The target is a kinesin light chain from Rotaria, possibly just one domain of it.

Target sequence: MGEYPNAFESHKKPLEIKQKSLPLNHLELDATHNNIGEVYVQVGQYSNTMKCYQKALEIQQNSLSPKHPQLVATYNHIGQVYANMGDYAKALYFHRKSLEIQQKSLLPNHLDFGPTYNSIDEVYTRLRDYANALEYYQKSLEIQEQSLPQII

Starting minibinder: SAEKAEIIRLIQRLFRRMDRQESSFESILRGANFDAYVERFRRRRRRDDDDDDDDDDDDDVRRRARRELIRLRSRVSPFHESYRRHLRAILADL

Predicted structure:
């Protein structure tokens, strides 16, 4: 519970200095965190990537509505990073956070459910939990079948 | 096992559902069902559109209908390719 590894904070010092010296514009700081996260993904530094996305999430939660699509995207990014690290329990947790937001904000069978279902079925496949993986493949196909003309 | 057999059956059903949807797109795009699709497309435009362009050229309406159908197919194809790849990996692991 008391997890403040201060050595980790020193790698973010230029960003923290930028935060203190800039006018309060949470969206500009959010873009900076997302850009740094993408660089860390390219070099395979998942721990640093996670710290950047978690900071972006904090900014989004303070400045955006709880149902904003960018929160869904950030949760799915976090889930994907955990899946790449092999932490499938946390991957599922964050993809389910995205799904919870979507269920409160989207009409049933909205096509935007598809990418989140695909992320979940991919994690279950890597877990070799094929019963659950197939359940989510079926959910994704149902959305396609119900949102496209029936003659297709 | 009974669990393994059920997984195989579900996967085979998923392949058939994807095949049917892709075949439906192709059947409409290449022939016999295209006229029916164009008529449904024309009716949707009349019901949702309150301007007076009901006199649209038939070639133009057919071109728009074809473009809509291709766009719908393009929203589906990447997911089907991904699903087939993953489902085949599951079958190989069983």
């Amino acid at each position: 519970m008391g997890e403040y590894p201060n050595a980790f904070e020193s790698h973010k010092k230029p960003l923290e200095i930028k935060q203190k010296s800039l006018p309060l514009n949470h969206l500009e700081l959010d873009a900076t965190h997302n850009n740094i996260g993408e660089v860390y993904v390219q070099v395979g530094q998942y721990s640093n990537t996670m710290k950047c996305y978690q900071k972006a999430l904090e900014i989004q939660q303070n400045s955006l509505s709880p149902k904003h699509p960018q929160l869904v995207a950030t949760y799915n990014h976090i889930g994907q990073v955990y899946a790449n690290m092999g932490d499938y329990a946390k991957a599922l947790y964050f993809h389910r956070k995205s799904l919870e937001i979507q269920q409160k904000s989207l009409l049933p069978n909205h096509l935007d459910f598809g990418p989140t279902y695909n992320s979940i079925d991919e994690v279950y496949t890597r877990l070799r939990d094929y019963a659950n993986a197939l359940e989510y493949y079926q959910k994704s196909l149902e959305i396609q079948e119900q949102s496209l003309p029936q003659i297709i | 096992s009974a669990e393994k057999a059920e997984i195989i059956r579900l996967i085979q059903r998923l392949f058939r559902r994807m095949d049917r949807q892709e075949s439906s797109f192709e059947s409409i795009l290449r022939g016999a069902n295209f006229d029916a699709y164009v008529e449904r497309f024309r009716r949707r435009r009349r019901r949702d559109d309150d301007d007076d362009d009901d006199d649209d050229d038939d070639d133009d309406v057919r071109r728009r209908a074809r473009r809509e159908l291709i766009r719908l197919r393009s929203r589906v194809s990447p997911f089907h390719e991904s699903y087939r790849r993953h489902l085949r990996a599951i079958l190989a692991d069983l």

Every structure here is computed, and every verdict on binding comes from a prediction of the interface, not a measurement.

## Mutant 1

Problem: What happens with L14V in the binder's first helix and I90M in its fourth?

Solution: Predicted stability is about the same, so the starting design stays. Val14 keeps leucine's contact with the target's Leu141 but no longer reaches Gln138. Met90 still lies against the target's Thr125 and Tyr130, and adds Tyr137. Both positions seem to allow some hydrophobic variety.

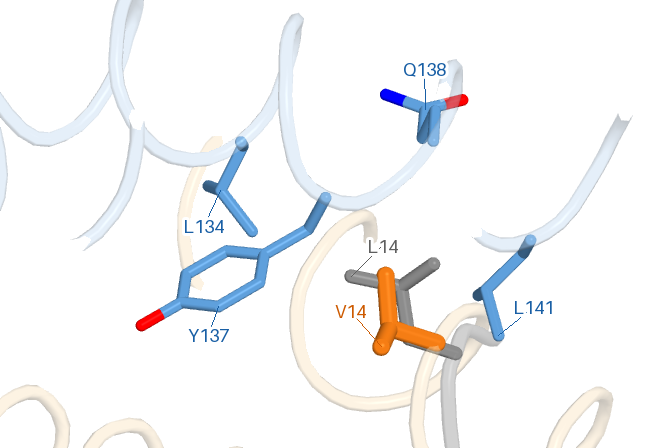
L14V near Gln138 and Leu141, with the old side chain gray, the new one orange and target residues blue. Here and below, any dashes link polar atoms that lie close in one sampled model; the discussion ignores those that don't recur across predictions.

## Mutant 2

Problem: How does the binder fare with Y37I in helix 2 and Y83P in helix 4?

Solution: The predicted effect is strongly negative, and the model cannot place the binder reliably. Tyr37 only grazed the target, but Tyr83 lay against its Tyr137, Ser140 and Leu141 and hydrogen-bonded to Ser140. Proline probably disrupts helix 4, though Y37I may contribute.

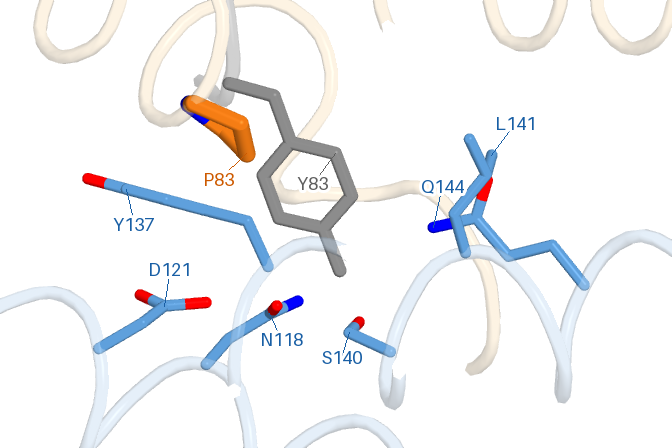
Y83P near the target's Tyr137, Ser140 and Leu141.

## Mutant 3

Problem: What if R75Q in helix 3 and D93L in helix 4 each remove a charge?

Solution: The pair is predicted to destabilize the complex. Gln75 nearly loses arginine's contact with the target's Leu111. Leu93 still touches the target's Tyr130, but gives up aspartate's hydrogen bond to it and the salt bridge with Arg128. Those polar losses are the likelier cause.

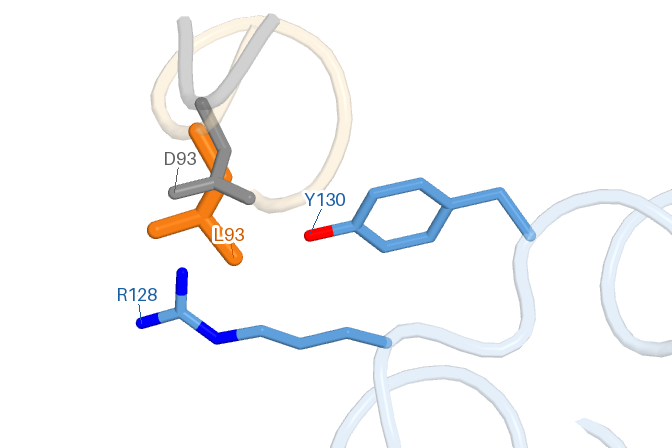
D93L beside the target's Arg128 and Tyr130.

## Mutant 4

Problem: What do the neighboring helix 3 mutations R75Y and V76T do?

Solution: The prediction hardly moves. Tyr75 keeps the contact with the target's Leu111 and adds a hydrogen bond to its backbone. Thr76, shaped much like valine, still meets the target's Gln144. An extra hydrogen bond does not guarantee a gain.

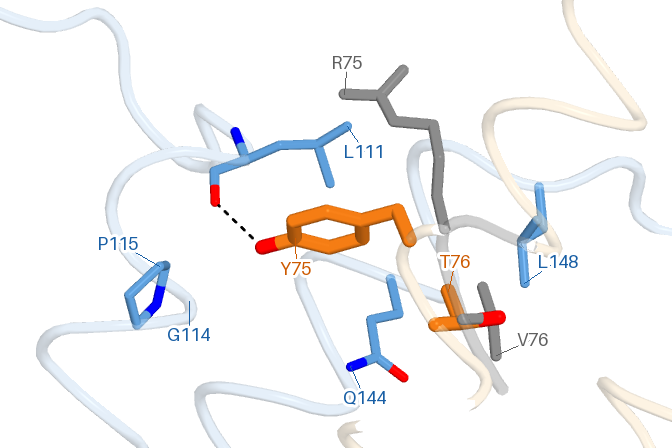
R75Y and V76T near the target's Leu111 and Gln144.

## Mutant 5

Problem: How does helix 1 respond to M18F and S24T?

Solution: They are predicted to destabilize the complex severely, leaving no trustworthy binding arrangement. Met18 rested on the target's Leu141, while Ser24 only brushed Ile151 and Ile152. A rigid ring may not fit where flexible methionine did, but neither mutation is tested alone.

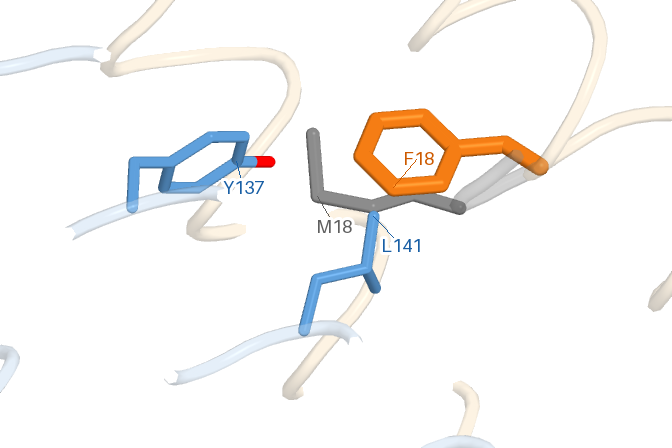
M18F near the target's Tyr137 and Leu141.

## Mutant 6

Problem: What comes of adding hydroxyls with I28T in helix 1 and F79Y in the loop before helix 4?

Solution: The predicted effect is neutral. Thr28 meets the target's Ile151 just as isoleucine did. Tyr79 keeps a ring on the target's Pro115 and also reaches Gly114, so the original packing largely survives.

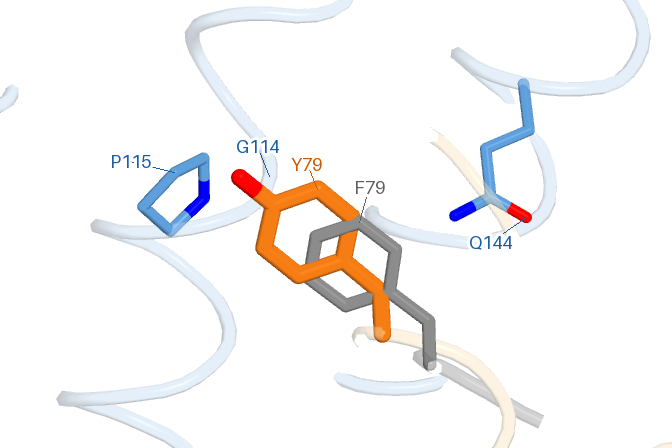
F79Y beside the target's Gly114 and Pro115.

## Mutant 7

Problem: What is the effect of I11F and S24A, both in helix 1?

Solution: A large destabilization is predicted. Yet Phe11 still touches the target's Leu134, and Ala24, like serine, only skims the target. Farther away, the binder's Asp93 loses its packing against the target's Tyr130. Crowding by the ring is possible, but the contacts do not explain so large a drop.

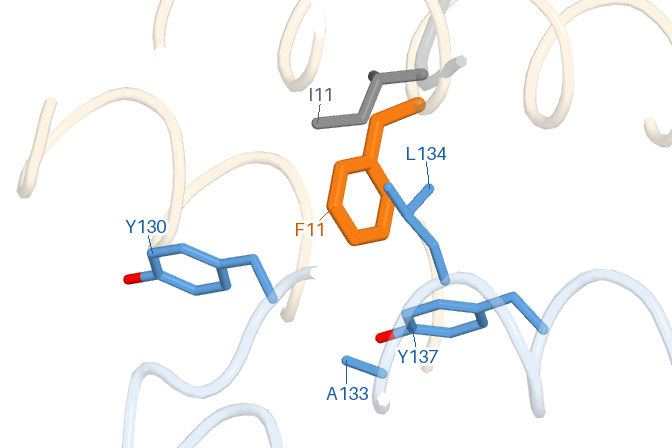
I11F near the target's Tyr130, Leu134 and Tyr137.

## Mutant 8

Problem: What follows from L14Q in helix 1 with D93K in helix 4?

Solution: The predicted effect is sharply negative, and the binder's position becomes uncertain. Glutamine puts a polar group where leucine covered the target's Leu141. Lysine puts a positive charge where aspartate paired with the target's Arg128. Either could be responsible.

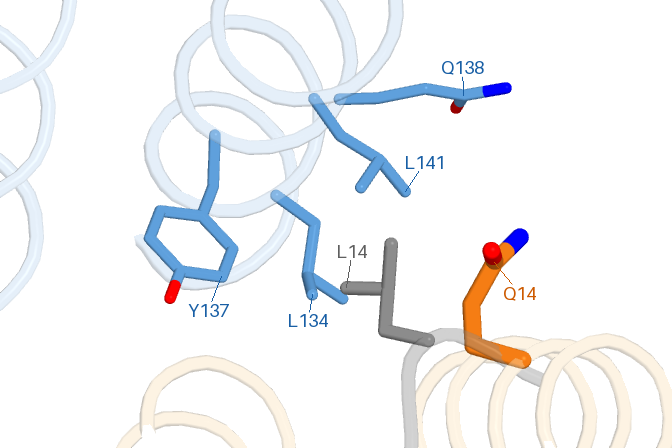
L14Q near the target's Gln138 and Leu141.

## Mutant 9

Problem: What do two methionines in helix 1, L14M and F25M, change?

Solution: Predicted stability stays level. Met14 keeps the target's Gln138 and Leu141 and extends to Leu134 and Tyr137. Met25 takes over phenylalanine's contact with the target's Leu148. Flexible hydrophobic side chains appear adequate at both sites.

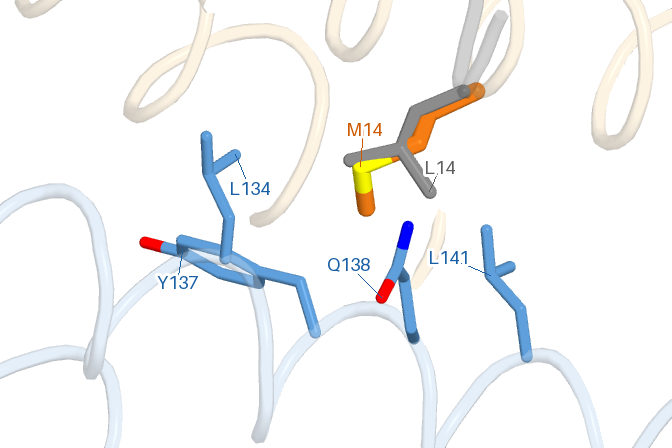
L14M among the target's Leu134, Tyr137, Gln138 and Leu141.

## Mutant 10

Problem: How do R17K in helix 1 and F79P in the loop before helix 4 play out?

Solution: Together they are predicted to destabilize the complex. Lys17 preserves arginine's packing on the target's Leu141 and its salt bridge with Glu145. Pro79 abandons the target's Pro115 and merely brushes Gln144, making the loop mutation the stronger suspect.

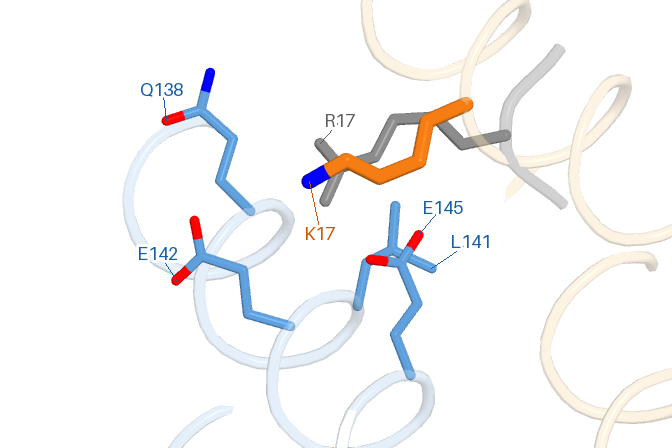
R17K near the target's Leu141 and Glu145.

## Mutant 11

Problem: What about L72H in helix 3 and L94F at the binder's C-terminus?

Solution: No real change is predicted. His72 mostly lets go of the target's Leu148, suggesting that leucine contributed little there. Phe94 replaces leucine against the target's Tyr130, keeping that contact hydrophobic.

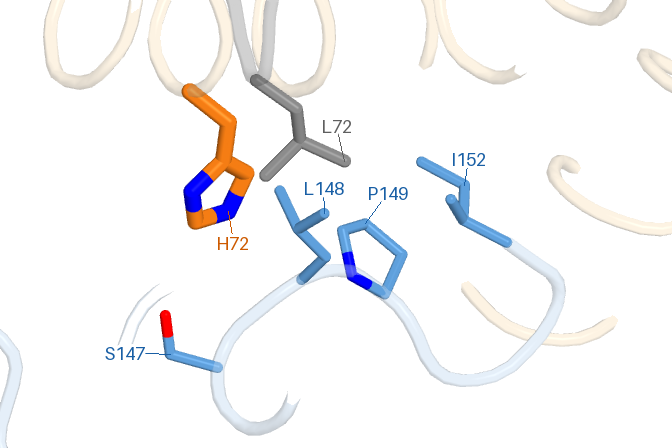
L72H near the target's Ser147 and Leu148.

## Mutant 12

Problem: What happens when L14K in helix 1 accompanies the loop mutation F79L?

Solution: The predicted effect is heavily negative. Lys14 adds contacts with the target's Leu134 and Tyr137 and a hydrogen bond to Gln138. Leu79 keeps the target's Pro115 and adds Gly114 and Asn118, while the binder's Arg17 slips off Leu141. Burying a charge at position 14 may outweigh the added contacts, consistent with the neutral valine and methionine mutants and the poor glutamine one.

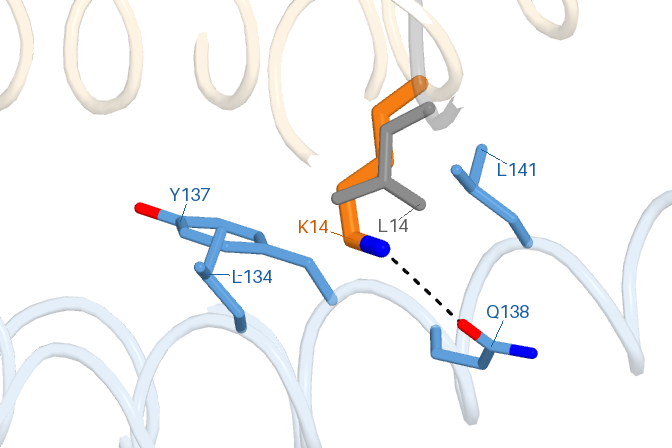
L14K among the target's Leu134, Tyr137, Gln138 and Leu141.

## Mutant 13

Problem: How does helix 4 take Y83L and I90Q?

Solution: The complex is predicted to be far less stable, with no dependable docking. Leu83 lacks the hydroxyl that bonded to the target's Ser140. Gln90 brings an amide where isoleucine met the target's Thr125 and Tyr130. The two effects cannot be separated here.

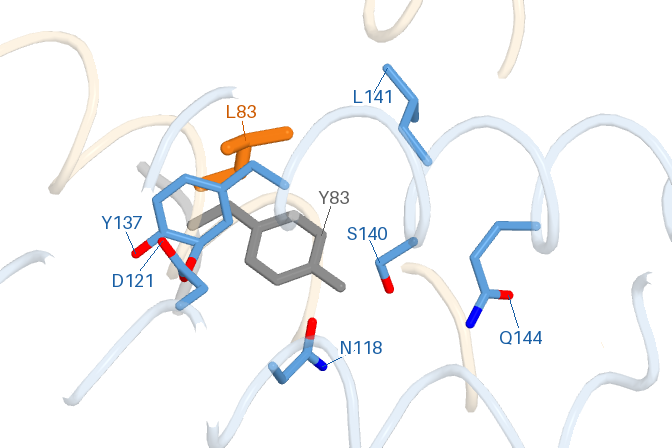
Y83L near the target's Tyr137, Ser140 and Leu141.

## Mutant 14

Problem: What results from R75P in helix 3 and Y83I in helix 4?

Solution: The predicted effect is negligible. Pro75 leaves the target's Leu111, and Ile83 loses Ser140 but still covers Tyr137 and Leu141. So neither arginine nor the tyrosine hydroxyl seems essential. In hindsight, that points toward D93L in mutant 3 and I90Q in mutant 13, although leucine and isoleucine may fit position 83 differently.

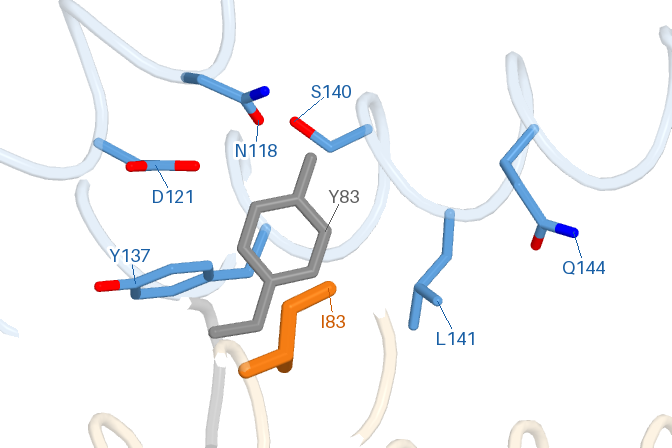
Y83I near the target's Tyr137, Ser140 and Leu141.

## Mutant 15

Problem: What do two amides, L10Q in helix 1 and H86N in helix 4, bring?

Solution: They are predicted to stabilize the complex, and both carry forward into a new best design so far. Gln10 keeps leucine's contact with the target's Leu134 and adds a hydrogen bond to Gln138. The smaller Asn86 gives up packing on the target's Glu122 but retains the hydrogen bond to Tyr137. Amides plausibly suit these partly polar surroundings, though the credit is shared.

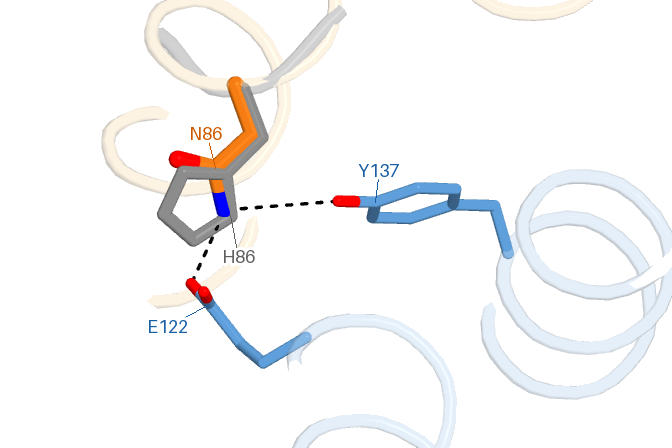
H86N beside the target's Glu122 and Tyr137.

## Mutant 16

Problem: What happens when helix 1 of this updated design receives R17H and Q21Y?

Solution: Against the best design so far, the predicted effect is negative. His17 still touches the target's Leu141 but loses the salt bridge with Glu145, as suits a shorter, mostly neutral side chain. Tyr21 adds the target's Gln144 to glutamine's contacts with Glu145 and Leu148. The binder's Gln10 also loses its hydrogen bond to Gln138, and the added packing apparently cannot compensate.

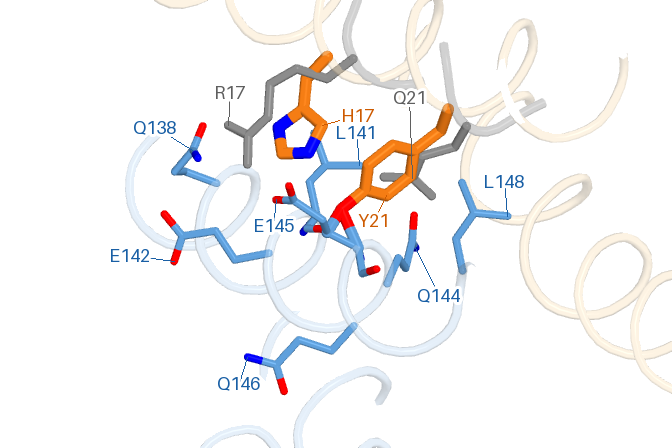
R17H and Q21Y near the target's Leu141, Gln144, Glu145 and Leu148.

## Mutant 17

Problem: What is the result of F25W in helix 1 and S82R in helix 4?

Solution: The predicted effect is positive, and both mutations join the best design so far. Trp25 spans the target's Leu148 and Ile151, where phenylalanine covered only Leu148. Arg82 hydrogen-bonds to the target's Asn118, which serine scarcely reached. The binder's Gln21 and Pro78 backbone also gain hydrogen bonds to the target's Gln144, while contacts with Pro149 fall away. Greater reach may help at either site.

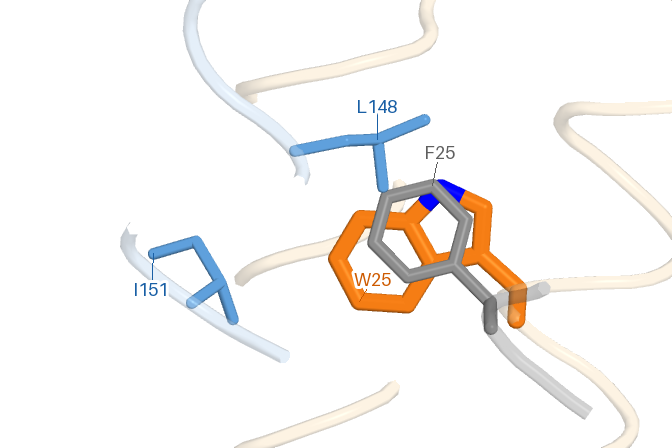
F25W beside the target's Leu148 and Ile151.

## Mutant 18

Problem: What do A32V in the loop after helix 1 and A89E in helix 4 do?

Solution: Predicted stability is essentially unchanged, and neither is kept. Neither position makes lasting contact with the target before or after, which probably explains the indifference.

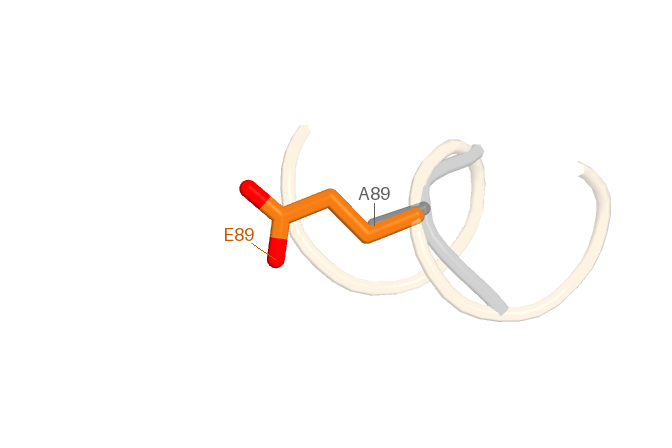
A89E, with no target residue close enough to draw.

## What this target wants

The best design overall is mutant 17, carrying L10Q, F25W, S82R and H86N, and it is predicted to form a more stable complex than the starting design.

Final sequence: SAEKAEIIRQIQRLFRRMDRQESSWESILRGANFDAYVERFRRRRRRDDDDDDDDDDDDDVRRRARRELIRLRSRVSPFHERYRRNLRAILADL

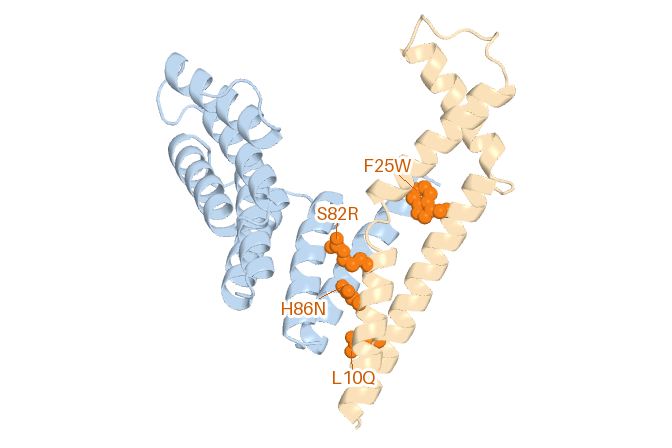
The final complex, with the target pale blue, the binder pale orange and side chains that differ from the start as orange spheres.

The predictions favor an interface carried mainly by binder helices 1 and 4. Hydrophobic side chains at binder positions 11, 14, 18, 83, 87 and 90 cover the target's Tyr130, Leu134, Tyr137 and Leu141. Beyond that patch, binder Trp25 suits the target's Leu148 and Ile151, and a ring at position 79 suits Pro115.

Around this packing, they favor matched polar partners: binder Gln10 with the target's Gln138, Arg17 with Glu145, Arg82 with Asn118, Asn86 with Tyr137, and Asp93 with Arg128 and Tyr130. Binder positions 32, 72, 75 and 89 look more forgiving.

They disfavor polar side chains at binder positions 14 and 90, phenylalanine at 11 or 18, proline at 79 or 83, and losing either salt bridge. Because mutations always came in pairs, each preference remains an inference, and the phenylalanine warning is especially tentative since both of those mutants also changed Ser24.